Mutational analysis of a nanobody against a SnoaL-like domain-containing protein

The target was a SnoaL-like domain-containing protein, or possibly one domain of it, with the sequence: MQQFRQAVEANDHDAMAATLAEDVVFSSPVAFKPYRGKELTAAILRAVTRVFEDLRYVKTVEDIGGRDHVLFFETRIDDVTVHGCDILHLNSDGLIDNFTVMVRPLSAAQALSKAMATEFAAEMGSMASEEKQDKQ

Its binding site combined a largely helical surface with an adjoining loop. The starting binder was a 115-residue nanobody: QVQLVESGGGLVQAGGSLRLSCAASGFTFNPNYSYWYRQAPGKEREWVAAIVRLIGYTEYADSVKGRFTISRDNAKNTVYLQMNSLKPEDTAVYYCYVLYDGQYWGQGTQVTVSA

Predicted complex (target, then binder):
């Protein structure tokens, strides 16, 4: 998981996307239904990097088999402190195929949900325009 | 099968009002994020408004703030866009978009604002 952490700390969106499996399942801390697919997950990650300020990883836990990693982080959205974790499962190719994010406290989840409304909208508008162009 | 169907578009004079509707079906759980986008001829699709169901939050593009209002009726699983004080610059195809377990787009409804 060093590649994913390094990509996040460098704010390197292409490097972050490169760690994802094509069939990754992403579970958001602010919506019940998981999202499927690398393209959508990468877009969500790009949006969240514009939302989180002064992000730092504070603790890492790894299972003995090295397949499951938990990266604990602290960050901020405006004046709201956010504590959270990225729960990552690696497939046999060393790519992330399951990505769950959890955050605390309630005010952090609310701030994140609010901030993502506009930041994710920008990503989706771009993706929709490209999809329609390809189909025409 | 998930479907989003927009309605309420049409021709209106500048200064007028329209209310767009987006009826959603096929979701087993109400989506948290719903959006309106628009696309004018020769332009890229742009975000117009967002509503976040679980926290009751709405947000708007600067170009429409104070004139447009997004809302939803959870019982009907329908999202609305009330458009007031319309300008010729608002002429576009308006799309409903929902983020659920993936991305879902409606087919769009034409809004034409004449001078």

Numbering is sequential along each chain and follows no antibody scheme. The target site comprised the loop V30 to R36, nearby L40, and helical residues between Q110 and K132. Every structure and outcome here reflects a computational prediction rather than a laboratory measurement. Each design was made from the best nanobody so far, termed the incumbent, and its mutations were carried forward only if it improved on that parent.

1. The first design was N32R+Y100H. Binder N32 had hydrogen-bonded to the backbone of target V30, and Y100 had rested against target K33. The predicted effect was a large reduction in binding. No reliable pose emerged, so the loss of either interaction remained only a possible cause.

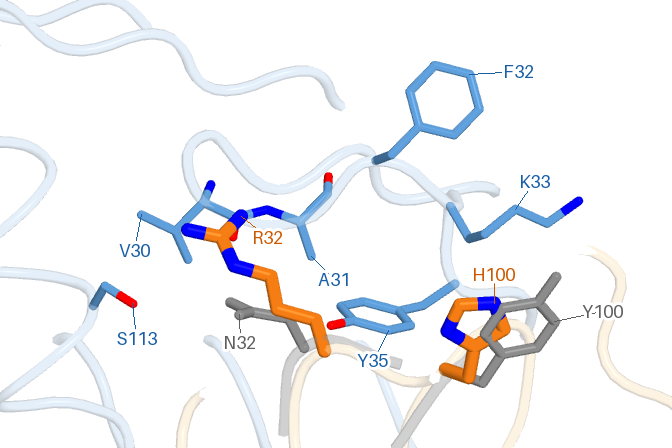
N32R+Y100H overlaid on the earlier pose near target V30 and K33, with old side chains gray, new ones orange and target residues blue. These views use one predicted model apiece and draw its polar contacts as dashes; the text follows the consensus of the predictions, so the two can differ.

2. F29D+D101E replaced residues that lay against target F32 and K33, respectively. Engineered into the incumbent, the pair preserved predicted binding and was not retained. D29 only grazed F32, while E101 kept the K33 contact and made a backbone-to-backbone hydrogen bond with target R36. Loss and gain may have cancelled.

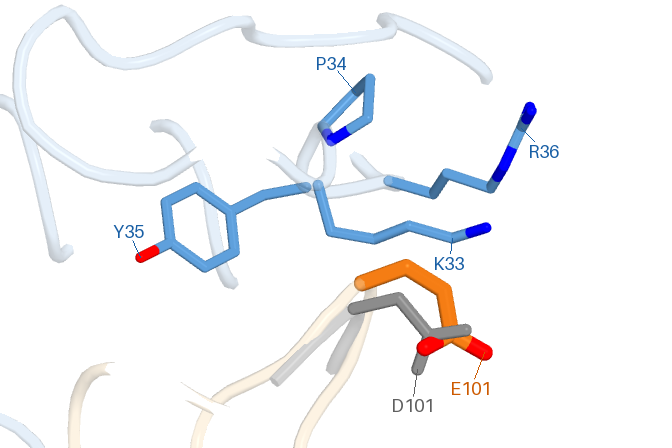
D101E beside target K33, P34, Y35 and R36.

3. In Y57L+G102N, the tyrosine had packed against target K114, and the glycine had skimmed target Y35 and L40. When modelled, the pair hurt binding. L57 still met K114, and N102 brushed only L40. An aromatic ring may support the lysine's aliphatic stem better, or CDR3 may have missed glycine's flexibility.

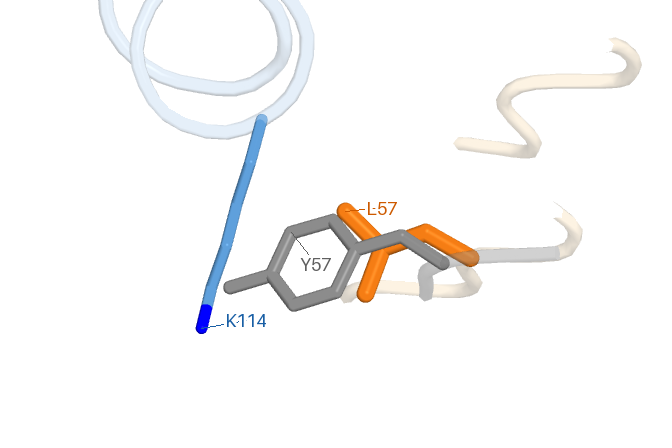
Y57L beside target K114.

4. Y35F+L54K altered binder Y35, which contacted target A117 and A121 and hydrogen-bonded to the A117 backbone, and L54, which lightly touched target V30. Predicted binding fell sharply, and the complex could not be placed with confidence. Phenylalanine lacks the bonding hydroxyl, but a charge beside valine could also have been responsible.

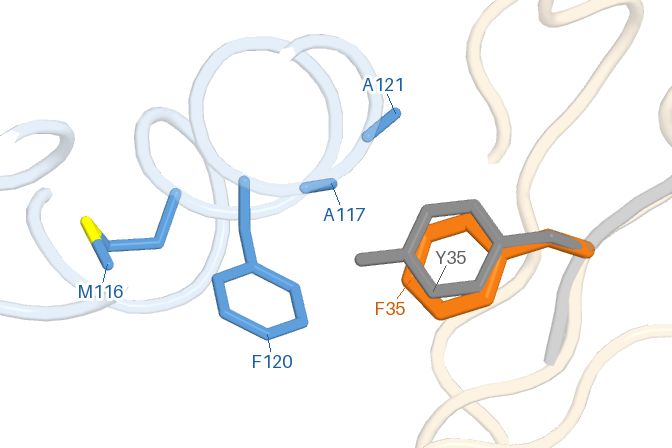
Binder Y35F overlaid on the earlier pose near target A117, F120 and A121.

5. V52I+Y57I changed a valine in marginal contact with target S113 and A117, and the tyrosine on target K114. These mutations loosened computed binding, although I52 now packed against A117 and I57 retained K114. As in design 3, an aliphatic residue may have been a poor substitute for the ring.

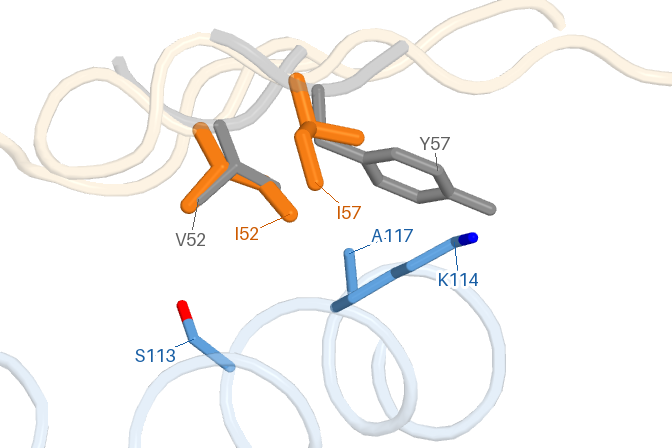
V52I+Y57I beside target S113, K114 and A117.

6. L54I+Y100T+D101T replaced the leucine grazing target V30 and both residues resting on target K33. The combination hurt predicted binding. I54 still grazed V30 and T100 only skimmed the target loop, while T101 kept K33 and formed a backbone hydrogen bond with target R36. Binder Y33 took over target F120 from Y97, and I55 reached target Q110. Weaker packing at position 100 may have outweighed the gains.

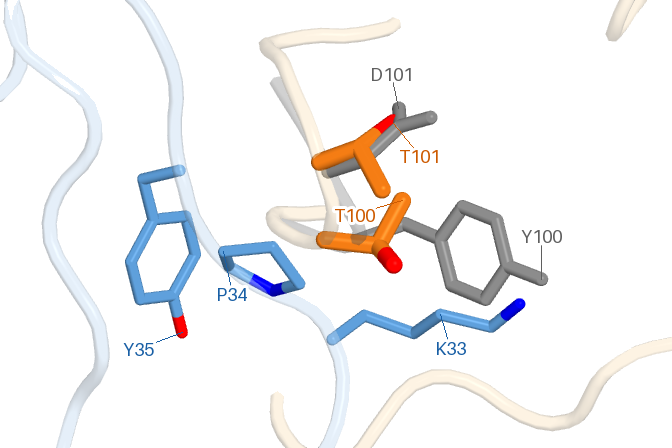
Y100T+D101T beside target K33, P34 and Y35.

7. In E59K+L99V, the glutamate had contacted target T118, and the leucine had sat among target Y35, L40 and F120. The expected effect was reduced binding. K59 hydrogen-bonded to T118, but V99 no longer reached F120. Binder Y97 also lost F120 and W47 lost T118, although Y33 and Y57 gained helical contacts. Valine was perhaps too short for this hydrophobic patch.

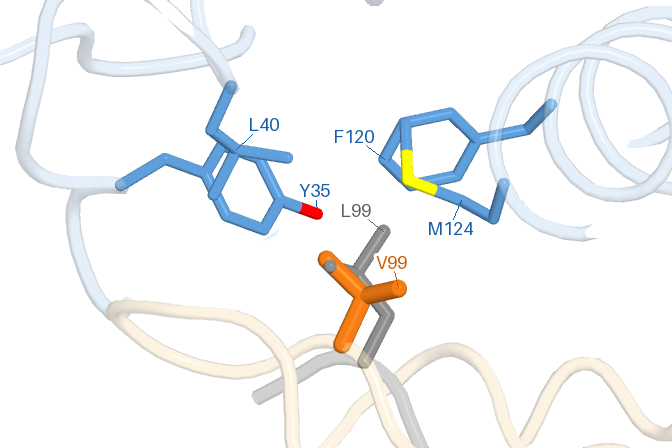
L99V among target Y35, L40, F120 and M124.

8. Y33D+Y97F+Y100F changed three tyrosines. Y33 had contacted target V30 and A117 and hydrogen-bonded to the side chain and backbone of target S113; Y97 had met target F120 and M124, and Y100 target K33. The mutations greatly loosened modelled binding. Both phenylalanines kept their contacts, whereas D33 held none steadily. Binder N32 and Y35 lost their hydrogen bonds and I55 lost S113, suggesting that Y33 had helped seat the surrounding interface.

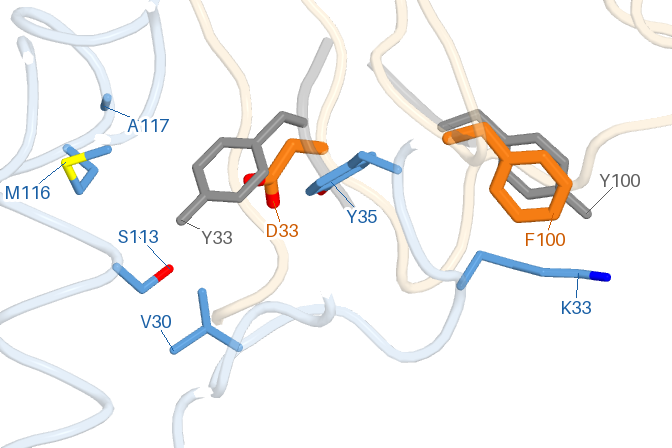
Y33D+Y100F near target V30, K33, S113 and A117.

9. Before V52I+Y100R+G102W, V52 had brushed target S113 and A117, Y100 had lain on target K33, and G102 had skimmed target Y35 and L40. The combination severely hurt predicted binding and gave no dependable pose. Repulsion between arginine and K33, or crowding by tryptophan, was plausible.

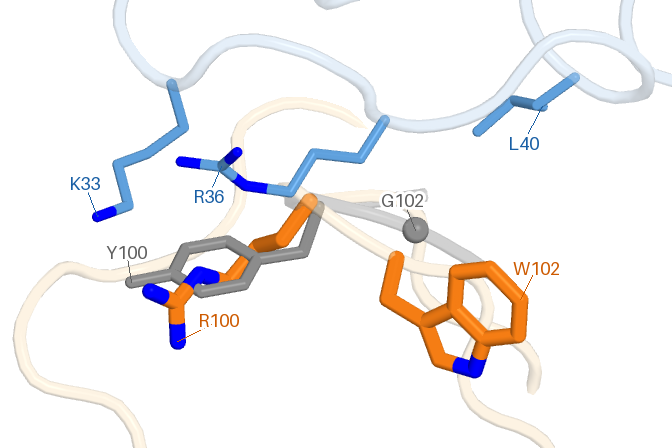
Y100R+G102W with target K33, R36 and L40.

10. F29W+I55L+D101Y altered the residues contacting target F32, the S113 and K114 pair, and K33, respectively. The computed effect was a steep loss of binding. Without a trustworthy pose, contacts could not explain it, although the larger aromatics may have crowded the target loop.

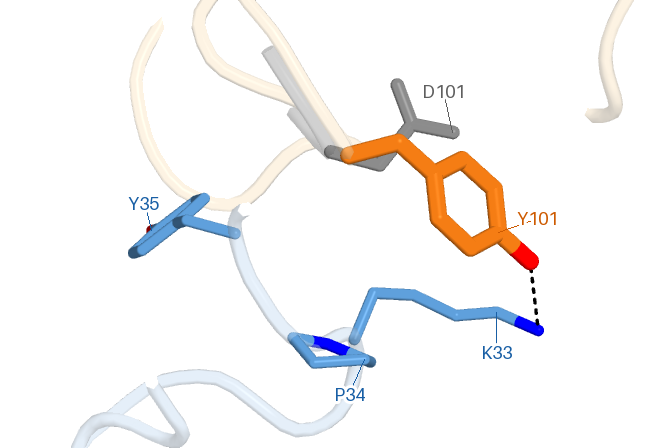
D101Y with target K33, P34 and Y35.

11. L99N+D101A replaced the leucine among target Y35, L40 and F120 and the aspartate against target K33. In the incumbent, these mutations drastically loosened predicted binding and left the pose unresolved. A polar amide probably suited the hydrophobic patch poorly, and removing an acid near K33 may have added to the cost.

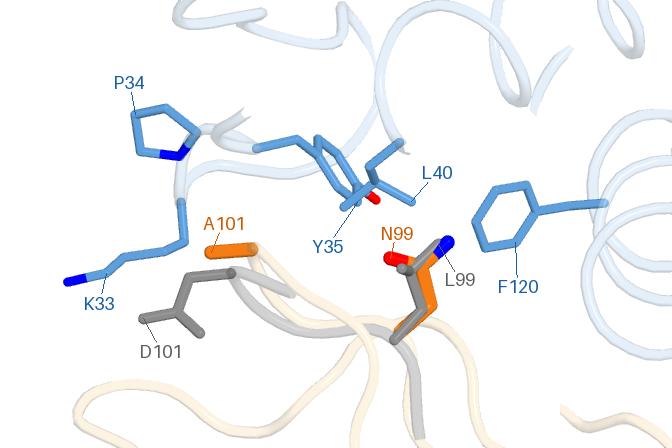
L99N+D101A with target K33, Y35, L40 and F120.

12. In T28D+I55V+E59P, T28 had lacked a stable contact, I55 had met target S113 and K114, and E59 target T118. The set helped predicted binding and became the incumbent. D28 grazed target K33, V55 contacted target Q110 and K114, and P59 kept T118. A better CDR2 fit along the helix, or attraction between D28 and K33, could have contributed.

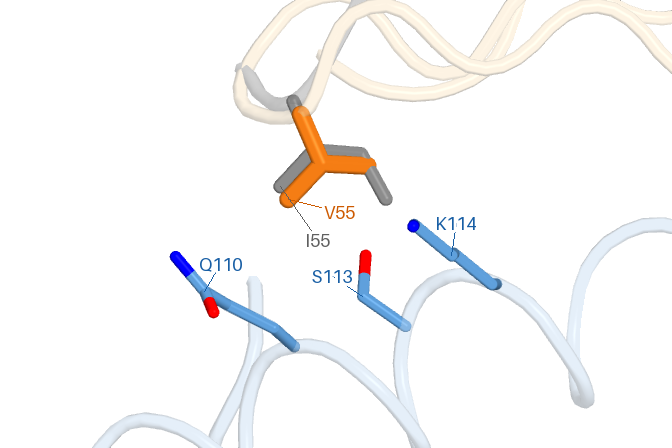
I55V beside target Q110, S113 and K114.

13. L54E+L99M changed one leucine brushing target V30 and another against target Y35, L40 and F120. The variant did essentially nothing to predicted binding, and the incumbent stood. Both replacements reproduced the earlier contacts, suggesting that methionine could fill the patch and that a peripheral acid was tolerated.

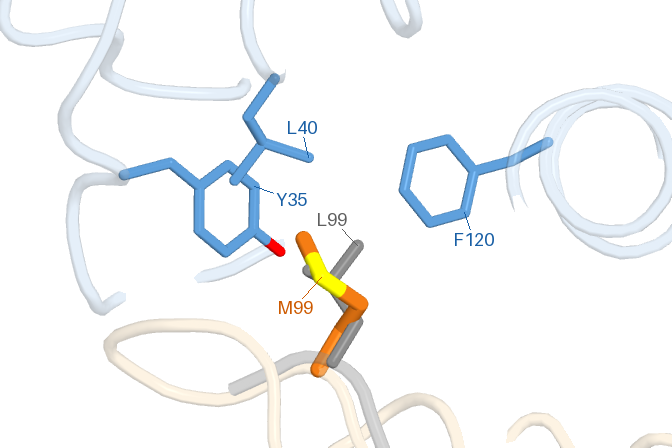
L99M among target Y35, L40 and F120.

14. F29D+L99M replaced F29, which had no persistent contact in this incumbent, and the leucine on target Y35, L40 and F120. Together they loosened modelled binding. D29 made no stable contact and M99 kept the leucine's partners, so contacts did not explain the decline. Each mutation had previously appeared in a neutral pair.

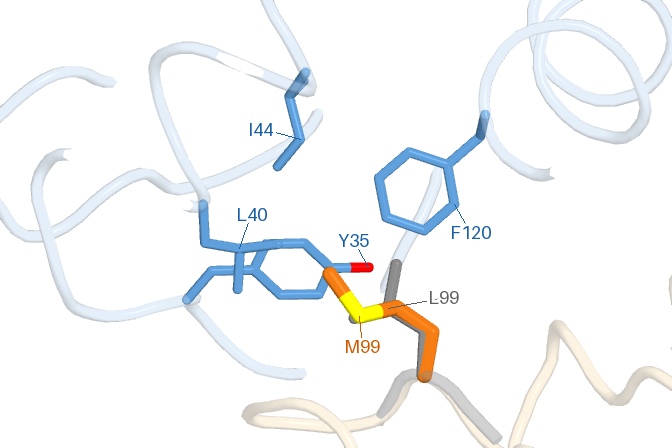
L99M near target Y35, L40, I44 and F120.

15. V55I+P59E restored two starting residues where valine had contacted target Q110 and K114, and proline target T118. The reversion hurt predicted binding. I55 exchanged Q110 for target S113, while E59 stayed on T118. Because D28 remained, the result implied that V55, P59 or both had contributed to design 12.

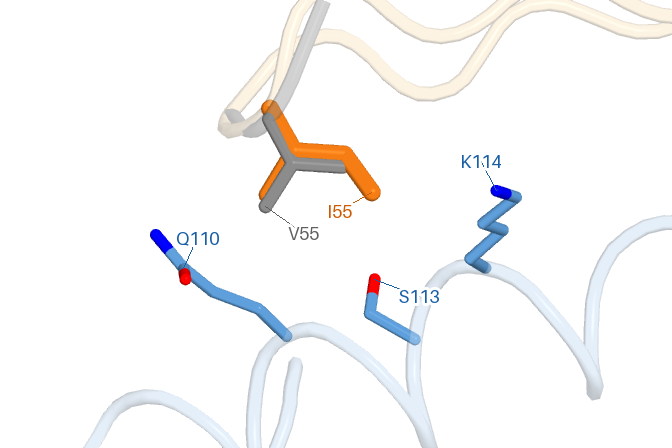
V55I beside target Q110, S113 and K114.

16. In D28E+Y33W, D28 had grazed target K33, while Y33 had packed among target V30, S113 and A117 and hydrogen-bonded to S113. The predicted effect was weaker binding. W33 reached target A31 and kept the bond to the S113 backbone, but not to its side chain. E28 made no steady contact, and binder Y37 lost target G125. Tyrosine's hydroxyl, able both to donate and accept, may suit serine better than an indole does.

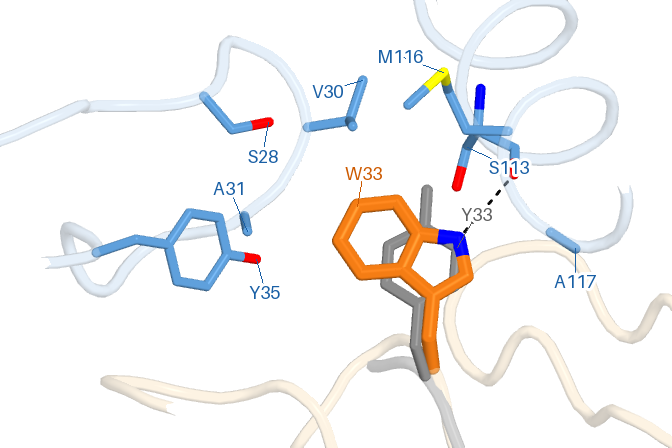
Y33W near target V30, A31, S113 and A117.

17. Y97L+L99M changed the tyrosine on target F120 and M124 and the leucine on target Y35, L40 and F120. The mutations tightened predicted binding and were carried forward. L97 kept only M124, while M99 added M124 to the former leucine's partners. Binder F29, Y33 and Y57 gained target F32, F120 and A117, respectively, although Q103 lost L40. A smaller residue at 97 may have given methionine and its neighbours room to settle.

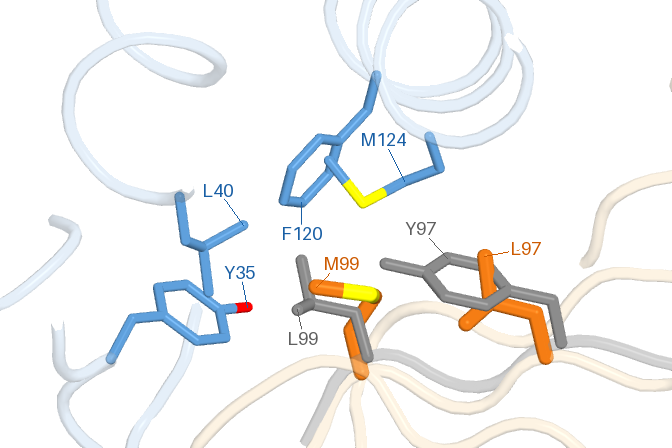
Y97L+L99M among target Y35, L40, F120 and M124.

18. L54I+G102E altered two glancing contacts, with target V30 and with target Y35 and L40. The pair helped computed binding and became the incumbent. I54 packed against target V30 and S113, and E102 lightly touched target Y35, R36 and L40; binder Y37 and R45 lost target G125 and A128. Closer packing at 54 or attraction to R36 could have supplied the gain.

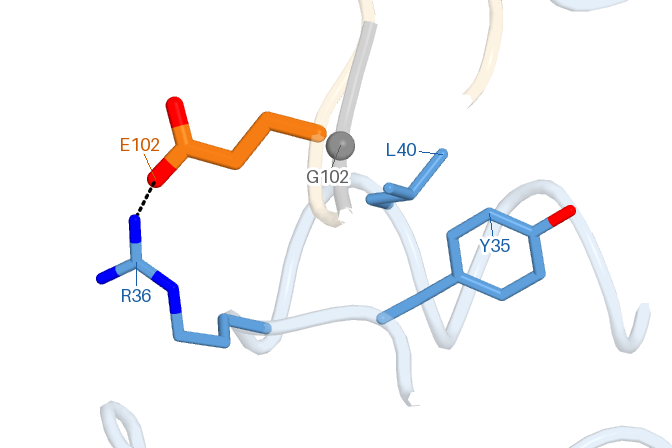
G102E beside target Y35, R36 and L40.

The best design overall was design 18: QVQLVESGGGLVQAGGSLRLSCAASGFDFNPNYSYWYRQAPGKEREWVAAIVRIVGYTPYADSVKGRFTISRDNAKNTVYLQMNSLKPEDTAVYYCLVMYDEQYWGQGTQVTVSA

It carried T28D+L54I+I55V+E59P+Y97L+L99M+G102E, had a confidently modelled interface, and was predicted to bind far better than the starting nanobody.

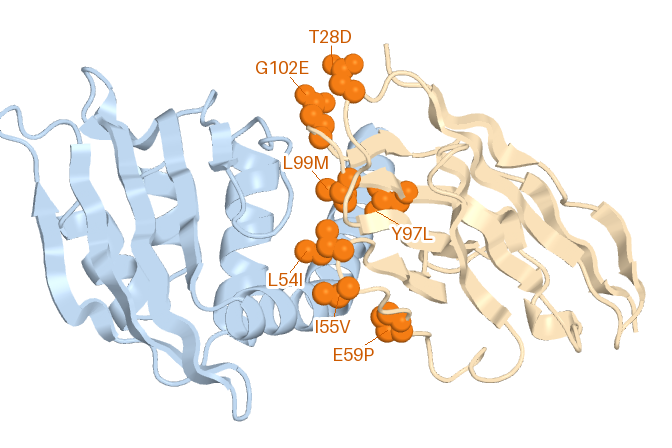
The final complex, with the target pale blue, the binder pale orange and side chains differing from the start as orange spheres.

Overall, the predictions favored hydrogen-bonding tyrosines along the target helix: binder Y33 at target S113, and binder Y35 and Y37 at the backbones of target A117 and A121. Framework W47 and W105, which like Y37 were never varied, added packing. In CDR2, the preferred combination was compact, nonpolar I54, V55 and P59, with aromatic Y57 over target K114. The hydrophobic patch of target Y35, L40, F120 and M124 was best served by binder M99 paired with L97. Along the target loop, the predictions favored binder N32 as a backbone hydrogen-bond partner, aromatic F29 and Y100, and acids at 28, 101 and 102 near target K33 and R36.

They disfavored designs that replaced binder Y33 or Y35, removed the ring at 57, put a short or polar residue at 99, or brought arginine or extra aromatic bulk to the target loop. Because mutations were always made in groups, these preferences are firmer for the combinations than for any single residue.